Changing a nanobody against an AlpA family transcriptional regulator

The target is an AlpA family transcriptional regulator from Gammaproteobacteria: MTNTNLQTYLTRKEVLTRYGIGNTTLYRWMNDEDIQFPKSYSMGIRCARWKITELEEWEQQRKAAND

The starting nanobody, numbered sequentially along its chain: EVQLVESGGGLVQPGGSLRLSCAASGRTSSIRSMAWFRQAPGQEREFVAGILWSDGSTLYADSVRGRFTNSRDNSKNTLYLQMNSLRAEDTAVYYCAAGETTNLGGVSRPWLFFYWGQGTLVTVSS

Backbone model:
Amino acid sequence: MTNTNLQTYLTRKEVLTRYGIGNTTLYRWMNDEDIQFPKSYSMGIRCARWKITELEEWEQQRKAAND
Amino acid sequence: EVQLVESGGGLVQPGGSLRLSCAASGRTSSIRSMAWFRQAPGQEREFVAGILWSDGSTLYADSVRGRFTNSRDNSKNTLYLQMNSLRAEDTAVYYCAAGETTNLGGVSRPWLFFYWGQGTLVTVSS
């Protein structure tokens, strides 16, 4: 059983690096009903963050759809 | 929107060669990477070769390294796969995929490609 249960948030730059994409692509993914990329959480003025667990869940959904 | 059309598949004898083409049309300025995947009956889809559109960097599956060559023609938005020394195990439907990843390691991940062609059949048989 994994003992670490930390909620880790990624910055926009970290999300872009994770998938090798640019801002325009990320924006499109977030707004495309067929892609259903996770929405960001506001952590302040212009301070958007993404939960790593939601990103991992989305990745699993993509992998299942492509198999 | 991006459309991909594969061509060049067919029947070939072992040891023979084929050249596959994938023509991209539509909003092609969004393409950053392209790849070939293949699927034989009853098998999972398998990565074959992928290319970063910006600099032409290419990754090959170990099973095809030295026999297959990816190349591109930016003026025609077309990806080519030259397949030499073909074997019976290369028999499959070959799919072209296009996506926006700029990571060479990412070109082998089919779930990062959102645009797919309909496939072209390659049969290697005596």

Every structure and binding outcome described here is predicted by computer rather than measured.

1. What happens when W changes to Q at position 111, in the binder's CDR3 loop? The change is expected to hurt, so the starting design remains the reference. Glutamine trades a broad aromatic ring for a smaller polar amide, but the model cannot place either design reliably on the target, so no contact explains the result.

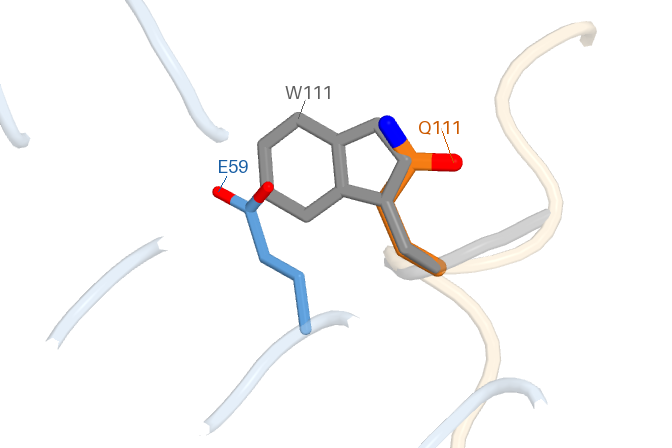
W to Q at position 111 near target E59, with the old binder laid onto the new pose, the old side chain gray, the new one orange and the target residue blue. Throughout, dashed lines are the polar contacts of just the one model drawn; the text counts only contacts that most of the models share.

2. How does the binder fare with T to I at position 101 and L to Y at position 112, both in CDR3? This variant is inferior by the score and is set aside. One site loses a hydroxyl while the other gains an aromatic ring. The binding geometry is still uncertain, and neither change can be singled out.

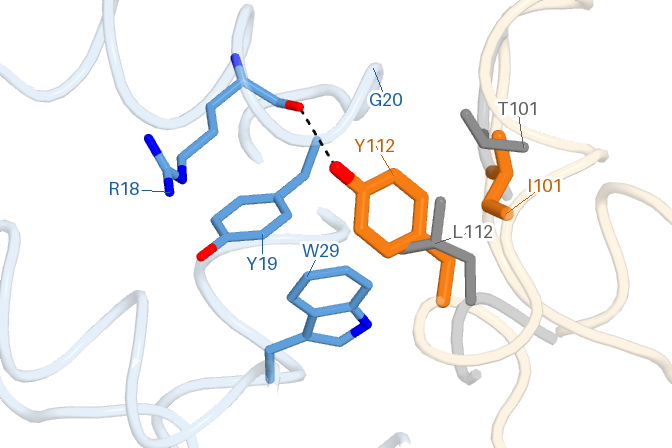
T to I at position 101 and L to Y at position 112, with target R18, Y19, G20 and W29.

3. What about T to E at position 101 with F to Y at position 114? The pair is a predicted loss, and the reference stays. Both changes make CDR3 more polar, but without a dependable placement the cause remains open.

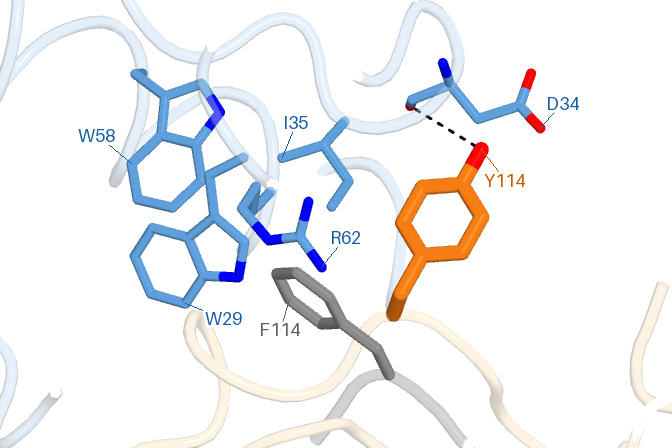
F to Y at position 114, with target W29, D34, I35, W58 and R62.

4. What follows from W to E at position 111 and F to L at position 114? Predicted binding is about the same, and the variant is not kept. CDR3 gives up two aromatic rings at no apparent net cost. Since neither design settles clearly on the target, this says little about their value in a formed interface.

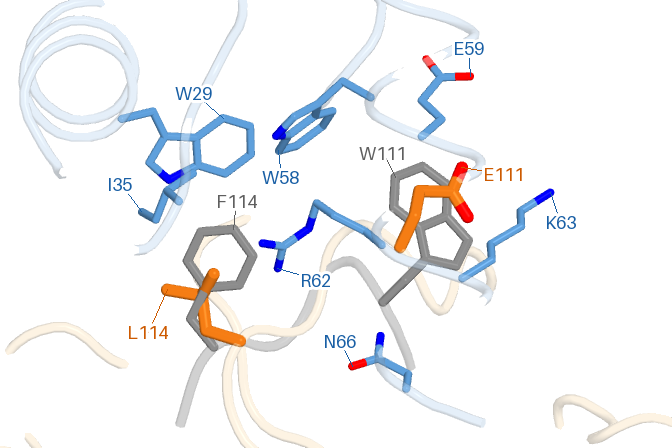
W to E at position 111 and F to L at position 114, with target residues including W29, W58, E59 and R62.

5. What is the effect of P to N at position 110 with F to M at position 114? Together they are predicted to boost binding, and this variant becomes the reference. The binder now takes up a credible position. Its N110 hydrogen-bonds to target D67 and, through its backbone, to target N66, while M114 rests against target W29, I35, W58 and R62. Removing proline may free the loop's backbone, and flexible methionine may suit this largely hydrophobic patch, but the credit belongs to the pair.

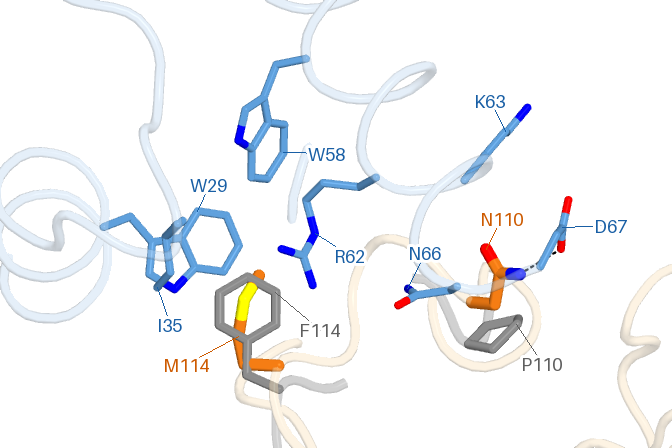
P to N at position 110 and F to M at position 114, with target residues including W29, I35, W58, N66 and D67.

6. Where do N to D at position 103 and L to A at position 112 lead? They bring a large predicted loss and are dropped. In the reference, binder N103 hydrogen-bonds to the backbone of target T17 and lies against G20, while binder L112 leans on target Y19. Aspartate lacks the amide's hydrogen-bond donor, and alanine may be too short to reach the ring. Either could explain why the variant has no reliable placement.

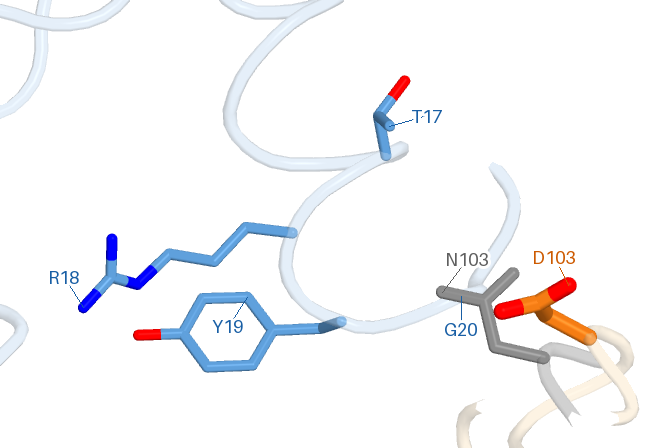
N to D at position 103, with target T17, R18, Y19 and G20.

7. How do N to S at position 110 and M to V at position 114 compare with the reference? This variant is less likely to bind, by the model, and is discarded. Its placement becomes uncertain, along with the bonds to target N66 and D67 and the packing around W29 and W58. Both new side chains are shorter, and branched valine may fail to reach the surface that methionine covers.

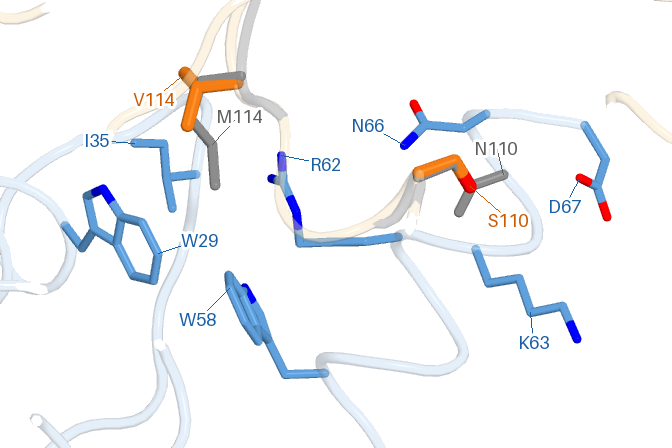
N to S at position 110 and M to V at position 114, with target residues including W29, W58, N66 and D67.

8. What if E changes to F at position 100 and T to F at position 101? This is expected to hurt badly, so the reference stands. Binder E100, in CDR3, forms a salt bridge with target R28, hydrogen-bonds to W29 and sits against T25, while binder T101 bonds to the backbone of target Y19. Phenylalanine side chains can supply none of those polar interactions, which may be why the model no longer finds a convincing complex.

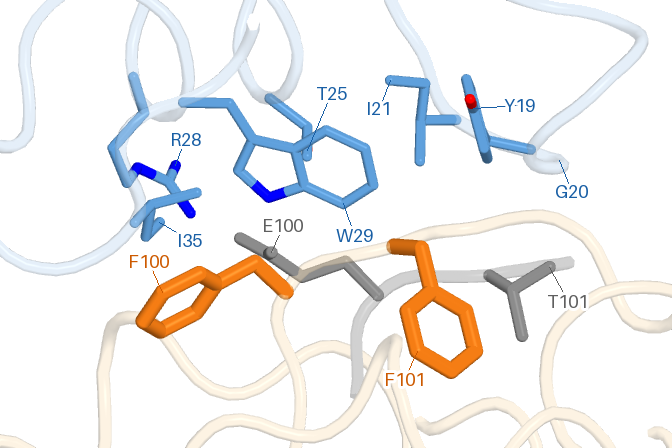
E to F at position 100 and T to F at position 101, with target residues including Y19, T25, R28 and W29.

9. What comes of E to N at position 100 with N to E at position 110? The variant is far inferior by the score and is not kept. Asparagine at 100 is shorter and neutral, so it cannot keep the salt bridge to target R28. Glutamate at 110 puts a negative charge where the reference bonds to acidic target D67. Both are plausible costs, though the variant's geometry is too uncertain to confirm them.

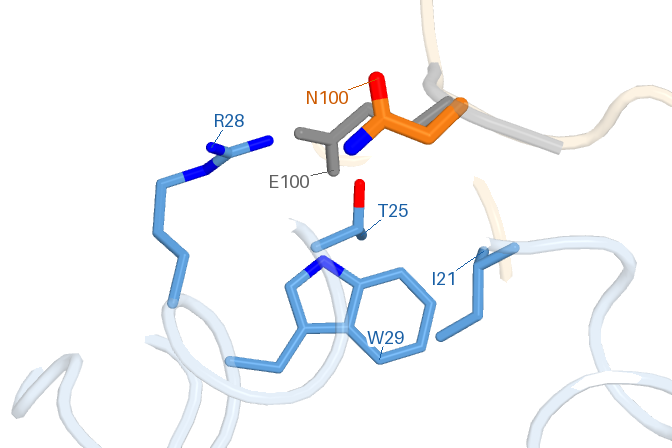
E to N at position 100, with the variant laid onto the earlier design's pose beside target I21, T25, R28 and W29.

10. What does T to P at position 102 do by itself? It is predicted to diminish binding sharply, and threonine stays. Binder T102 holds the backbone of target G20 with hydrogen bonds from both its backbone and its side chain. Proline has neither a backbone NH nor a hydroxyl, and it restricts how CDR3 bends. The variant has no clear placement, suggesting that this pairing helps anchor the loop.

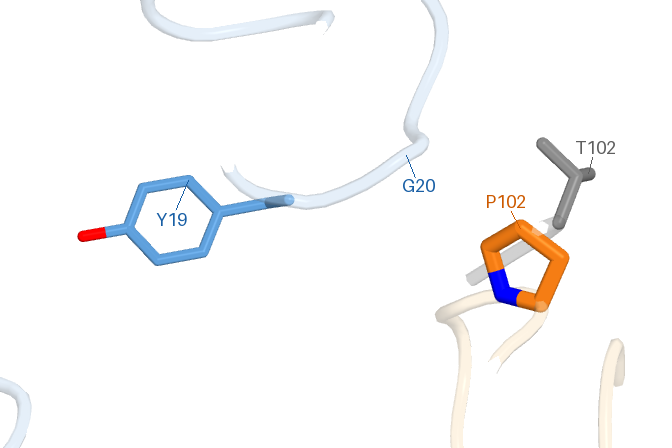
T to P at position 102, with target Y19 and G20.

11. How does the design respond to R to Y at position 109 and F to N at position 113, both in CDR3? It is far less likely to bind, by the model, and both changes are dropped. Binder R109 only grazes target R18, and F113 bonds to target R62 through its backbone, as asparagine could too. These contacts do not explain why the variant loses its defined position, though the phenylalanine ring might support the loop's shape.

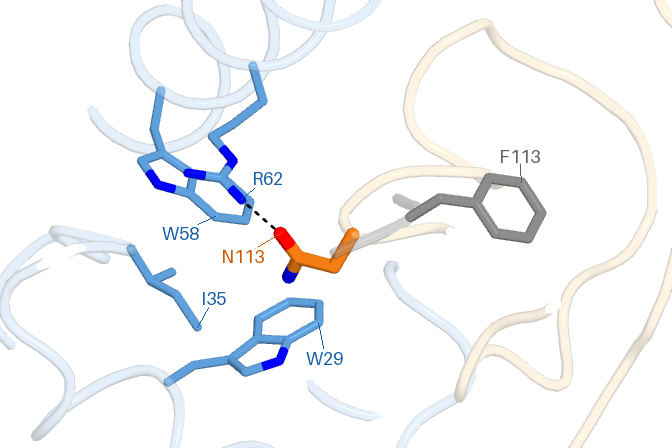
F to N at position 113, with target W29, I35, W58 and R62.

12. What about R to K at position 27, in CDR1, with L to I at position 112? The result is a large predicted loss, leaving the reference in place. Binder R27 lies near the similarly charged target R28, and lysine keeps that charge. Isoleucine branches closer to the backbone than leucine and might spoil the fit against target Y19. With no trustworthy geometry for the variant, either change could be responsible.

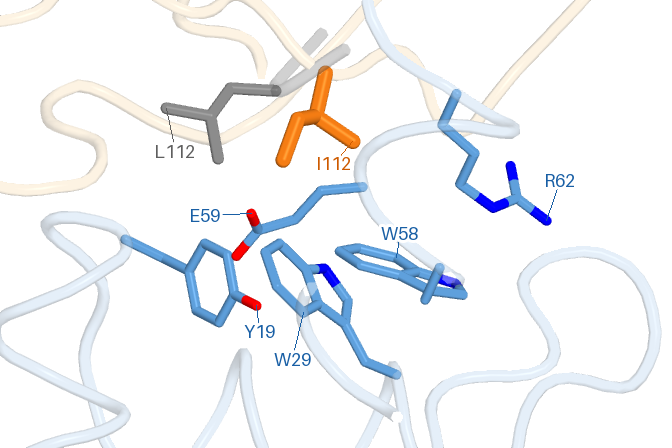
L to I at position 112, with target Y19, W29, W58, E59 and R62.

13. What happens with W to V at position 111 alone? The change is expected to hurt and is not carried forward. Binder W111 spreads across target Y19, W58, E59, R62 and K63, and its backbone bonds to R62. Valine is hydrophobic too, but probably too small to span these helical residues, and the binder's position becomes uncertain.

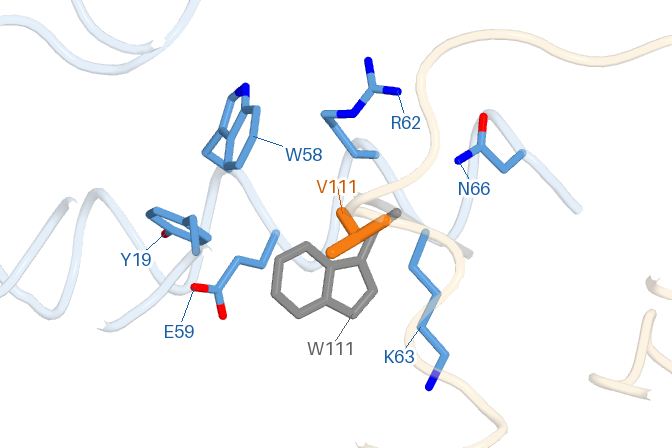
W to V at position 111, with target Y19, W58, E59, R62, K63 and N66.

14. How does S to R at position 30, in CDR1, turn out? It is a predicted gain and gives the new reference. Serine only brushes target R28, whereas arginine lies against it despite their shared positive charge. Arginines can stack their flat ends, so added contact may outweigh repulsion. Like-charge encounters elsewhere also disappear, between binder R27 and target R28 and between binder E44 and target D67, which may contribute.

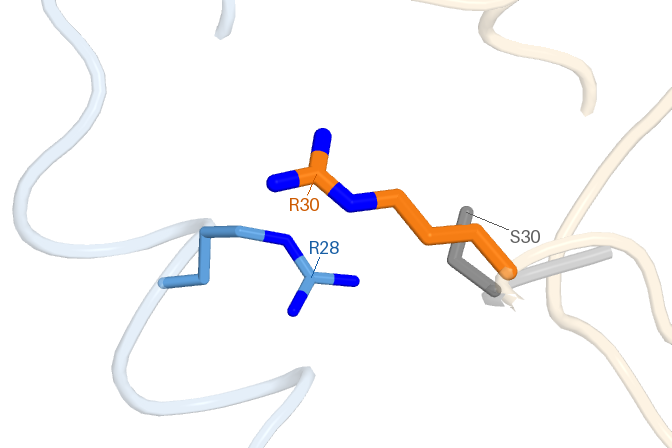
S to R at position 30, with target R28.

15. What results from N to E at position 110 and M to F at position 114? The variant is inferior by the score and is set aside. Binder N110 rests on target K63 and bonds through its backbone to N66, whereas E110 merely skims N66. F114 meets the same target residues as methionine. Elsewhere, binder E100 loses its bond to target W29, and binder W116 its contact with target N66. The cost could come from the looser fit at 110 or from the rigid ring shifting its neighbours.

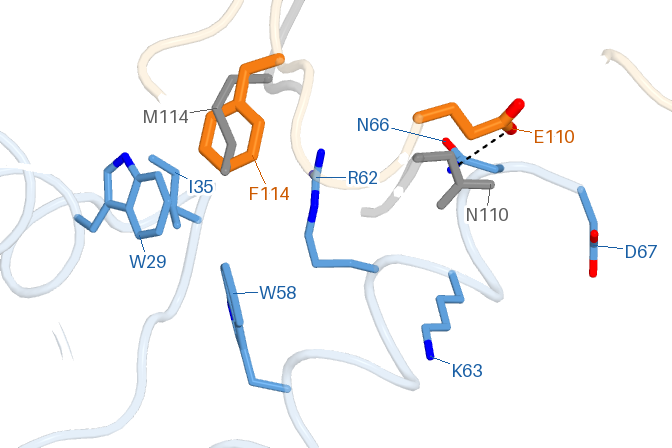
N to E at position 110 and M to F at position 114, with target residues including W29, W58, K63 and N66.

16. What do T to M at position 101 and G to L at position 106 do in CDR3? They are expected to help greatly, and this variant becomes the reference. Binder G106 has no lasting contact, but L106 settles against target Y19. M101 gives up threonine's bond to the Y19 backbone and only lightly touches Y19 and G20. Hydrogen bonds from binder R45 and N110 to target N66, and from binder N103 to target T17, also vanish. Covering the tyrosine ring with leucine may outweigh these losses, although neither change is tested alone.

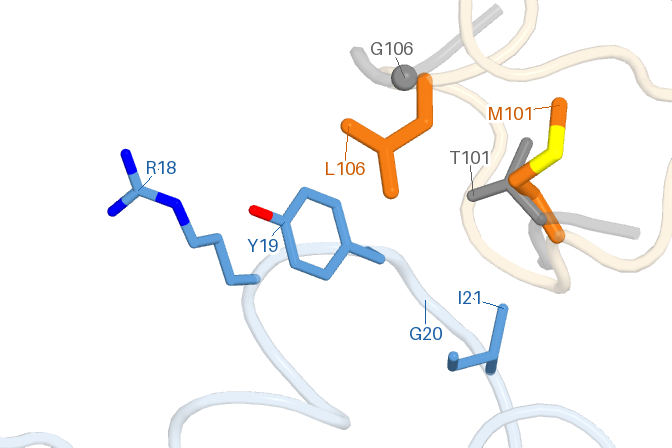
T to M at position 101 and G to L at position 106, with target R18, Y19, G20 and I21.

The best design overall is variant 16, which carries R30, M101, L106, N110 and M114. It is far more likely to bind than the starting design, by the model, and its interface is predicted with moderate confidence.

Its sequence is: EVQLVESGGGLVQPGGSLRLSCAASGRTSRIRSMAWFRQAPGQEREFVAGILWSDGSTLYADSVRGRFTNSRDNSKNTLYLQMNSLRAEDTAVYYCAAGEMTNLGLVSRNWLFMYWGQGTLVTVSS

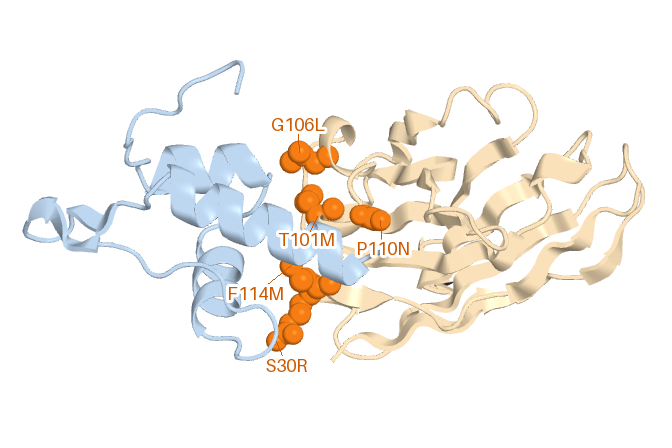
The whole final complex, with the target pale blue, the binder pale orange and the side chains that differ from the start as orange spheres.

For this target, the predictions favor a CDR3 that combines hydrophobic packing with well-placed polar groups. A broad tryptophan at binder position 111 spans target Y19 and the helix bearing E59, R62 and K63, while leucines at 106 and 112 also cover Y19. Flexible methionine at 114 fits against target W29, I35, W58 and R62. On the polar side, glutamate at 100 pairs with target R28 and W29, threonine at 102 holds the backbone of target G20, and the backbone of binder F113 bonds to target R62. From CDR1, arginine at 30 adds packing against target R28.

Once this interface has formed, the clearest changes to avoid are proline at 102 and valine at 111, each a predicted loss on its own. Paired changes argue less directly against removing the charge at 100, placing an acid at 103 or 110, shortening or rebranching L112, and replacing F113 or M114. The predictions do allow some hydrogen bonds to be given up, as seen where hydrophobic contact with target Y19 grows.